Client: How can a nanobody grip a surface that mixes greasy side chains with charged and polar groups, which are costly to take out of water? My target is a DUF5678 domain-containing protein from Planctomycetota.

Target: MNMQEFLKNRQQFCPDELAKYAGKFVAWSPDGSRILASDDDEFRLDATIKASGHDPADVLVSFVPYPDEVILGGGGIVE

Starting nanobody: QVQLVETGGGLVQAGGSLRLSCAASGNTSGIAFMGWYRQAPGKQRELVAAIDTEGETLYADSVQGRFTISRDNAKNAVYLQMNSLTPEDTAVYFCNAEKIRRTGRRYLNTYWGQGTQVTVSS

This is the structural model for those sequences.
Amino acid sequence: MNMQEFLKNRQQFCPDELAKYAGKFVAWSPDGSRILASDDDEFRLDATIKASGHDPADVLVSFVPYPDEVILGGGGIVE
Amino acid sequence: QVQLVETGGGLVQAGGSLRLSCAASGNTSGIAFMGWYRQAPGKQRELVAAIDTEGETLYADSVQGRFTISRDNAKNAVYLQMNSLTPEDTAVYFCNAEKIRRTGRRYLNTYWGQGTQVTVSS
Repeated sequence: MNMQEFLKNRQQFCPDELAKYAGKFVAWSPDGSRILASDDDEFRLDATIKASGHDPADVLVSFVPYPDEVILGGGGIVE
Repeated sequence: QVQLVETGGGLVQAGGSLRLSCAASGNTSGIAFMGWYRQAPGKQRELVAAIDTEGETLYADSVQGRFTISRDNAKNAVYLQMNSLTPEDTAVYFCNAEKIRRTGRRYLNTYWGQGTQVTVSS
């Protein structure tokens, strides 16, 4: 995975579109330009990723925070 | 946990230079990228520069040729040399680290420093 390409593309992802996924986990395309799958249950997400034709092991997953906690350049909050 | 500590901000006249430093500490295993973002009043935080563990760099168009990012892998530190500064570079500069964490799947965890003010006077 080219992480620089990923970061650049994800930074450019439309914030209003991303906000529609608030409270969910999202699986990013390898280049960071698209959301391949989303689910509020992170354990179900792998099945959705597989159904979309991708290997869950090759996909980065982020949690989308609610709008008042948007974090530029990132997508996840991990305990 | 990853902690990022920034130093080097301040006031400088247009045409001048500053060097920002950021060191990562804590559980730094898995950090794939470090870099700098900036936020001017009333604007969105924007990427300034990023560097990976292999030394490959990415710059915003507005700073290309004037700013140079570098890293010390042994210290998990990054530096931003800022030359030919203009008042439009005035912002809070935030250090950033992107860590890949694997617990059954690959999570991308993003960490931020507290920010350091850079003010470029005319």

Consultant: Buried polar groups generally need new partners, and hydrophobic ones need a close fit. All structures and binding changes here are computed, not measured.

Client: Numbering the nanobody sequentially, what about Thr57→Asn in CDR2 and Arg102→Met in CDR3?

Consultant: Predicted affinity is essentially unchanged. Neither version can be placed reliably on the target, so contacts offer no explanation. The start remains the working design.

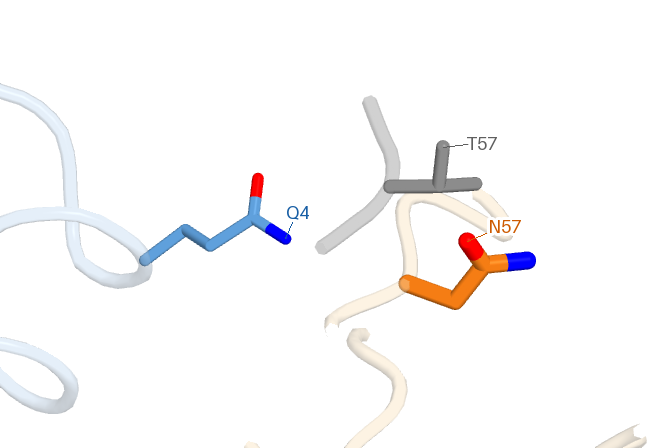
Thr57→Asn near target Gln4, with the old side chain gray, the new orange and the target blue. These views use one predicted model apiece and draw its polar contacts as dashes; the text counts only contacts that most of the models share.

Client: And Glu56→Asp in CDR2 with Thr110→Ser in CDR3?

Consultant: Predicted binding stays level. Both shorten a side chain while preserving its chemistry, and the placement remains uncertain. Neither is kept.

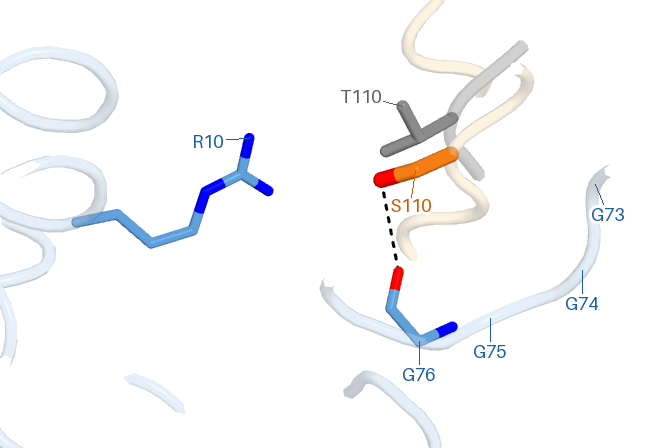
Thr110→Ser near target Arg10 and Gly73 to Gly76.

Client: What about Glu98→Leu and Arg106→Lys in CDR3?

Consultant: This step is predicted to strengthen binding, and becomes the working design. A credible complex emerges: Leu98 lies against target Arg10 and Gln11, while Lys106 touches target Leu60 and hydrogen-bonds to target Val61, backbone to backbone. Leucine may suit the hydrocarbon stems of its polar neighbours, though either mutation could be responsible.

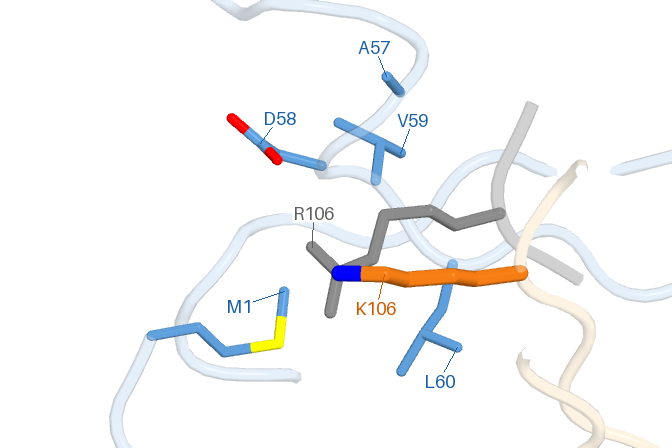
Arg106→Lys near target Asp58 and Leu60.

Client: Then Arg102→Pro and Lys106→Leu, in the same loop?

Consultant: The modelled interaction hardly changes, so neither stays. Proline gives up only a glancing contact with target Met3. Leu106 retains lysine's contacts and adds target Asp58, without evident net benefit.

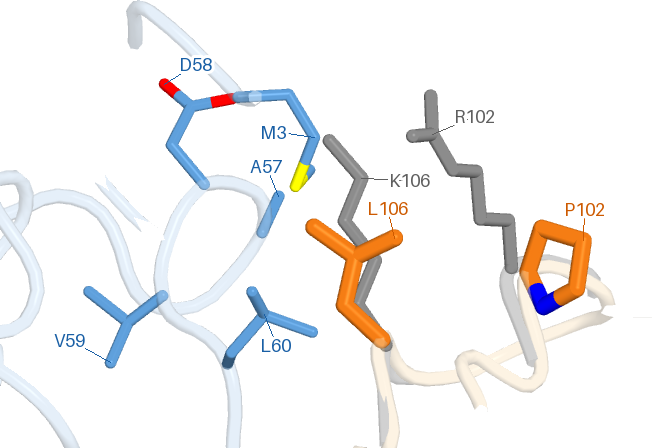
Lys106→Leu and Arg102→Pro near target Met3, Asp58 and Leu60.

Client: How about Gly35→Lys in CDR1 and Leu58→Asn in CDR2?

Consultant: Predicted affinity decreases sharply, and both are dropped. Gly35 grazes target Gln11 and Leu58 rests on target Gln12, but the variant has no dependable placement. Burying a charge or losing leucine's packing could explain that.

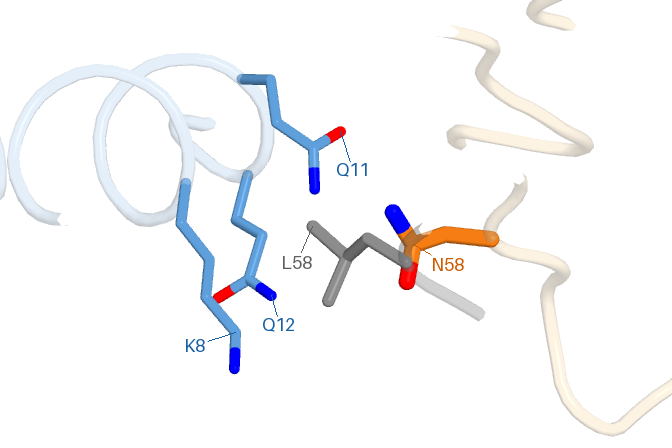
Leu58→Asn near target Lys8, Gln11 and Gln12.

Client: Phe33→Ala in CDR1 with Arg105→Gly in CDR3?

Consultant: These are predicted to weaken binding greatly, leaving no trustworthy complex. They remove the ring lying on target Leu7 and the positive charge bridging target Glu42 and Asp46. Either loss may matter, and the working design stands.

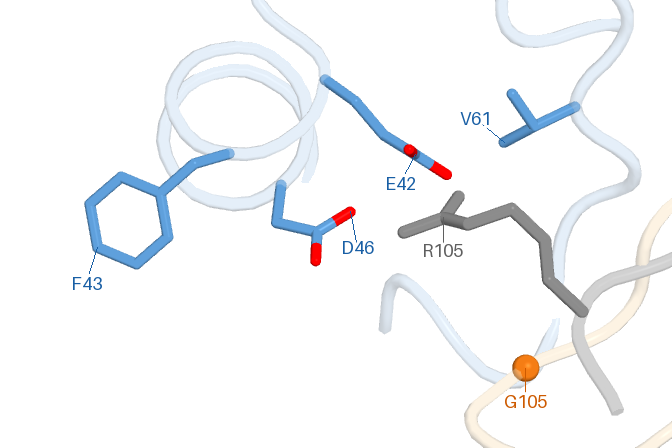
Arg105→Gly near target Glu42, Asp46 and Val61.

Client: What of Gly35→Leu with Ala50→Ser in CDR2?

Consultant: Predicted affinity holds steady, and neither is adopted. Leu35 packs against target Gln11, and Ser50 replaces alanine's packing there with a hydrogen bond. However, binder Asn96 loses its bond to that glutamine, so gains and losses may cancel.

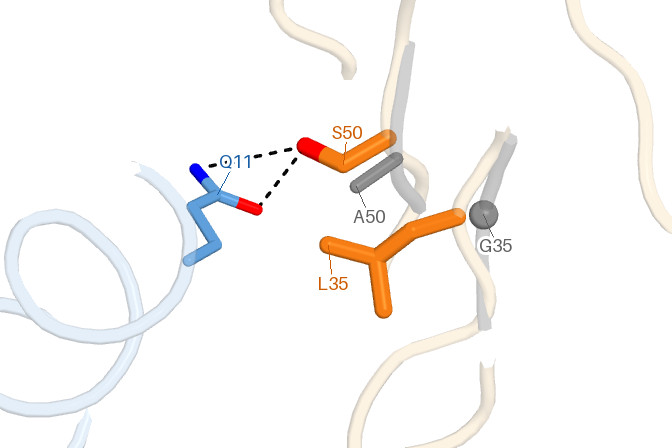
Ala50→Ser and Gly35→Leu beside target Gln11.

Client: And Phe33→Leu with Lys106→Leu?

Consultant: The modelled interaction gets stronger, and both join the working design. Position 33 shifts its packing from target Leu7 toward Gln11. Leu106 adds target Asp58, and binder Leu108 gains target Leu60. Since Lys106→Leu brings no gain in its earlier pairing, Leu33 is the likelier contributor, though it is not isolated.

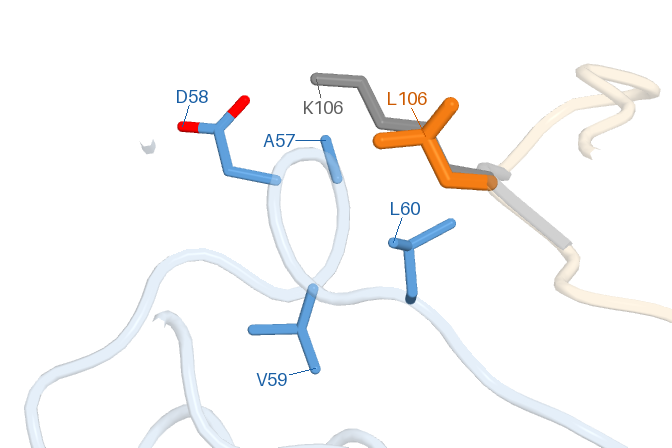
Lys106→Leu near target Asp58 and Leu60.

Client: What happens with Arg102→Tyr and Asn109→Thr in CDR3?

Consultant: Predicted affinity increases greatly, and both carry forward. Asn109 has no lasting contact, whereas Thr109 packs against target Val78 and Glu79 and bonds to the latter's backbone. Threonine's methyl and hydroxyl plausibly serve these two roles. Position 102 goes from brushing target Ala57 to having no stable partner, so it probably matters less.

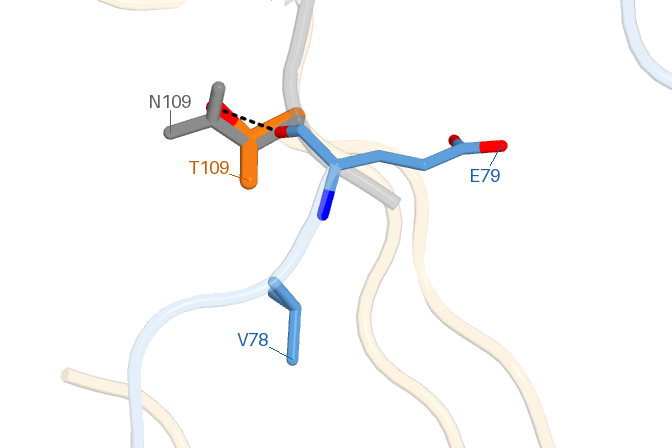
Asn109→Thr beside target Val78 and Glu79.

Client: Ala32→Ser in CDR1 with Arg105→Tyr?

Consultant: The modelled interaction gets much weaker, its geometry becomes uncertain, and both are discarded. In the working design, Ala32 touches target Leu7, while Arg105 pairs with target Glu42 and Asp46 and bonds to the backbone of target Pro56 and Val59. Neutral tyrosine probably cannot replace that network, and serine may suit a greasy neighbour poorly.

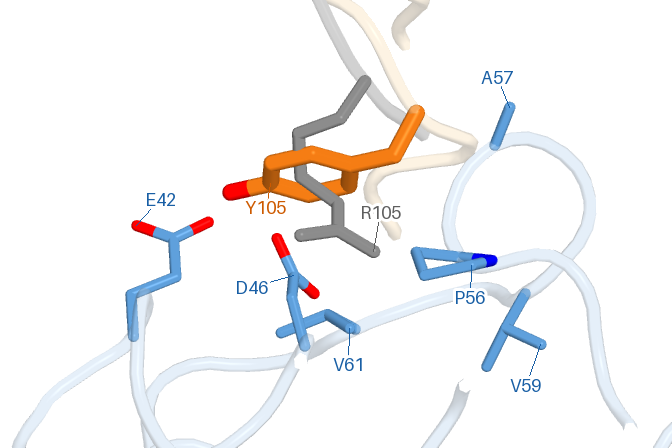
Arg105→Tyr, overlaid on the earlier design's pose, near target Glu42 and Asp46.

Client: How do Asp52→His in CDR2 and Tyr107→Met in CDR3 fare?

Consultant: Predicted affinity decreases steeply, so neither is retained. Methionine touches target Val61 but forfeits tyrosine's hydrogen bond and packing with target Glu42, and other CDR3 contacts slip. Position 52 only skims the target either way, which suggests that the loss at 107 matters more.

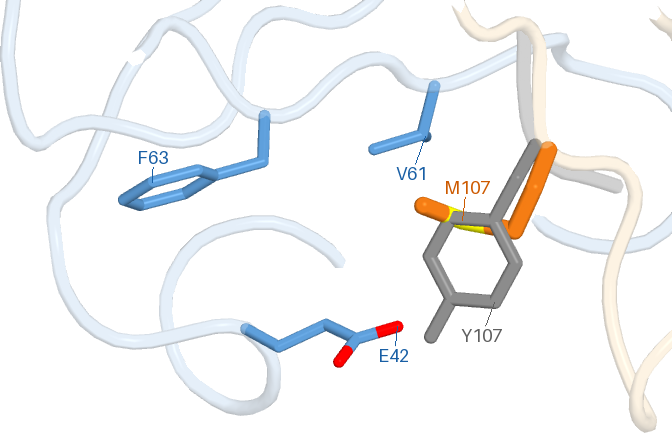
Tyr107→Met near target Glu42, Val61 and Phe63.

Client: And Leu98→Tyr with Leu106→Tyr?

Consultant: This step is predicted to weaken binding and is set aside. Tyr98 adds target Gln11 to its Arg10 contact, and Tyr106 trades target Asp58 for Met3. Meanwhile binder Ala32, Tyr37 and Ala50 lose packing, perhaps because the larger rings shift the fit.

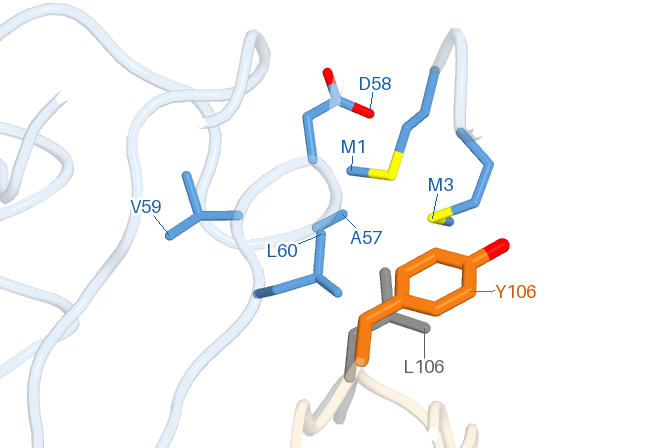
Leu106→Tyr near target Met3, Asp58 and Leu60.

Client: What about Leu58→Gln and Tyr107→Arg?

Consultant: Predicted binding is much the same, so the working design stays. Gln58 bonds to the backbone of target Lys8 but leaves target Gln12. Arg107 forms a salt bridge with target Glu42, while binder Arg105 loses its bonds to the target backbone, possibly offsetting that gain.

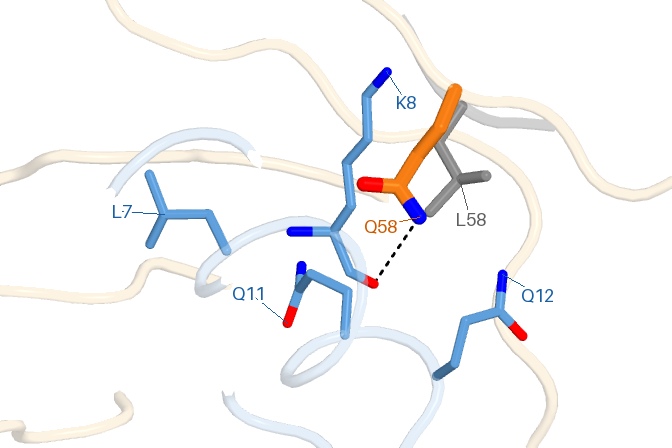
Leu58→Gln near target Lys8 and Gln12.

Client: Leu33→Phe with Thr109→Asp?

Consultant: The modelled interaction gets weaker, and neither is kept. Leu33 now reaches both target Leu7 and Gln11, while phenylalanine reaches only Leu7. Asp109 loses threonine's hold on target Val78 and Glu79, perhaps repelled by the glutamate.

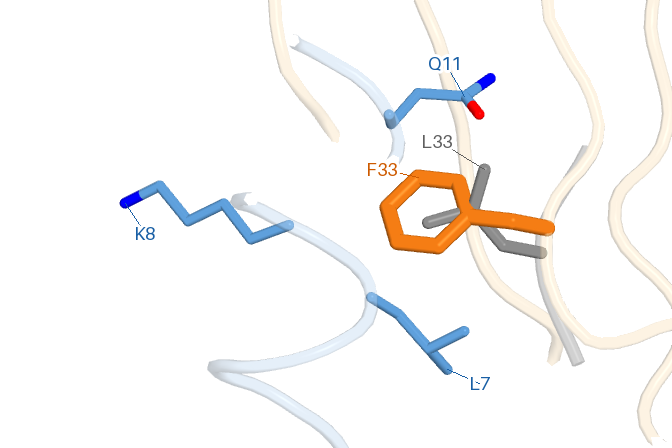
Leu33→Phe near target Leu7, Lys8 and Gln11.

Client: What of Leu98→Thr and Leu108→Lys in CDR3?

Consultant: They are predicted to weaken binding severely, with no reliable arrangement, and are dropped. Leu108 nestles among target Phe6, Arg10, Trp28 and Leu60, its backbone bonding to target Val61 and Ser62. Lysine would bring charge into that largely hydrophobic pocket, and Thr98 may cover target Arg10 less well.

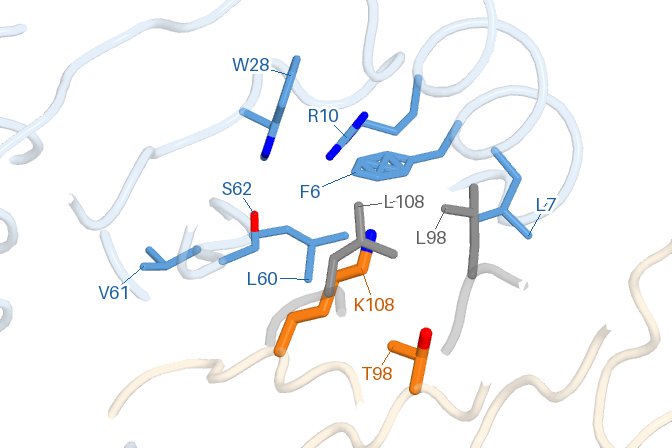
Leu108→Lys and Leu98→Thr near target Phe6, Arg10, Trp28 and Leu60.

Client: And Leu33→Phe with Leu108→Phe?

Consultant: Predicted affinity decreases drastically, and the working design is unchanged. No convincing complex remains to inspect. Earlier designs dock with Phe33, so the likelier problem is a ring fitting poorly in Leu108's pocket.

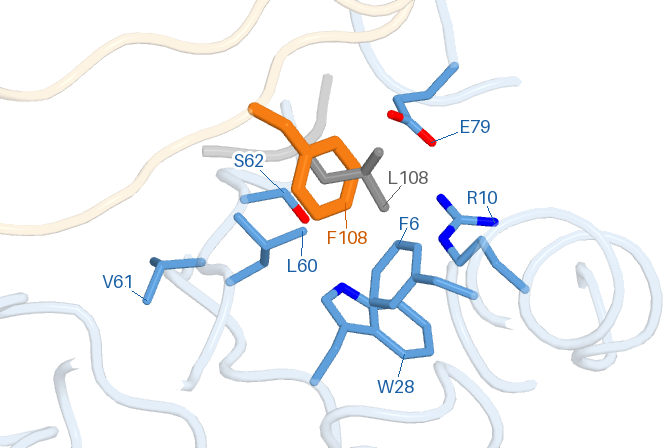
Leu108→Phe near target Phe6, Trp28 and Leu60.

Client: Which design comes out best, and what does this target want?

Consultant: The best carries Phe33→Leu, Glu98→Leu, Arg102→Tyr, Arg106→Leu and Asn109→Thr. Its interface is confidently modelled, and its predicted binding is far stronger than the start's.

Sequence: QVQLVETGGGLVQAGGSLRLSCAASGNTSGIALMGWYRQAPGKQRELVAAIDTEGETLYADSVQGRFTISRDNAKNAVYLQMNSLTPEDTAVYFCNALKIRYTGRLYLTTYWGQGTQVTVSS

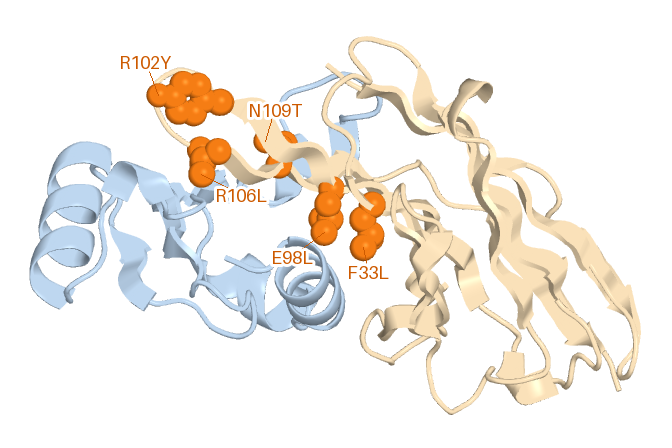
The final complex, target pale blue and binder pale orange, with changed side chains as orange spheres.

Consultant: The predictions favor an interface led by CDR3, with leucines at 106 and 108 pairing their backbones with target Val61, and Leu108 filling the hydrophobic pocket. They favor Arg105 against target Glu42 and Asp46, a hydrogen-bond donor such as tyrosine or arginine at 107, and Thr109 beside target Val78 and Glu79. Along the target helix bearing Leu7, Arg10 and Gln11, they prefer modest nonpolar side chains at binder positions 32, 33 and 98.

They disfavor charge or a ring at 108, losing arginine at 105, an acid at 109, and tyrosines together at 98 and 106. Because the mutations come in pairs, each single-position preference remains an inference.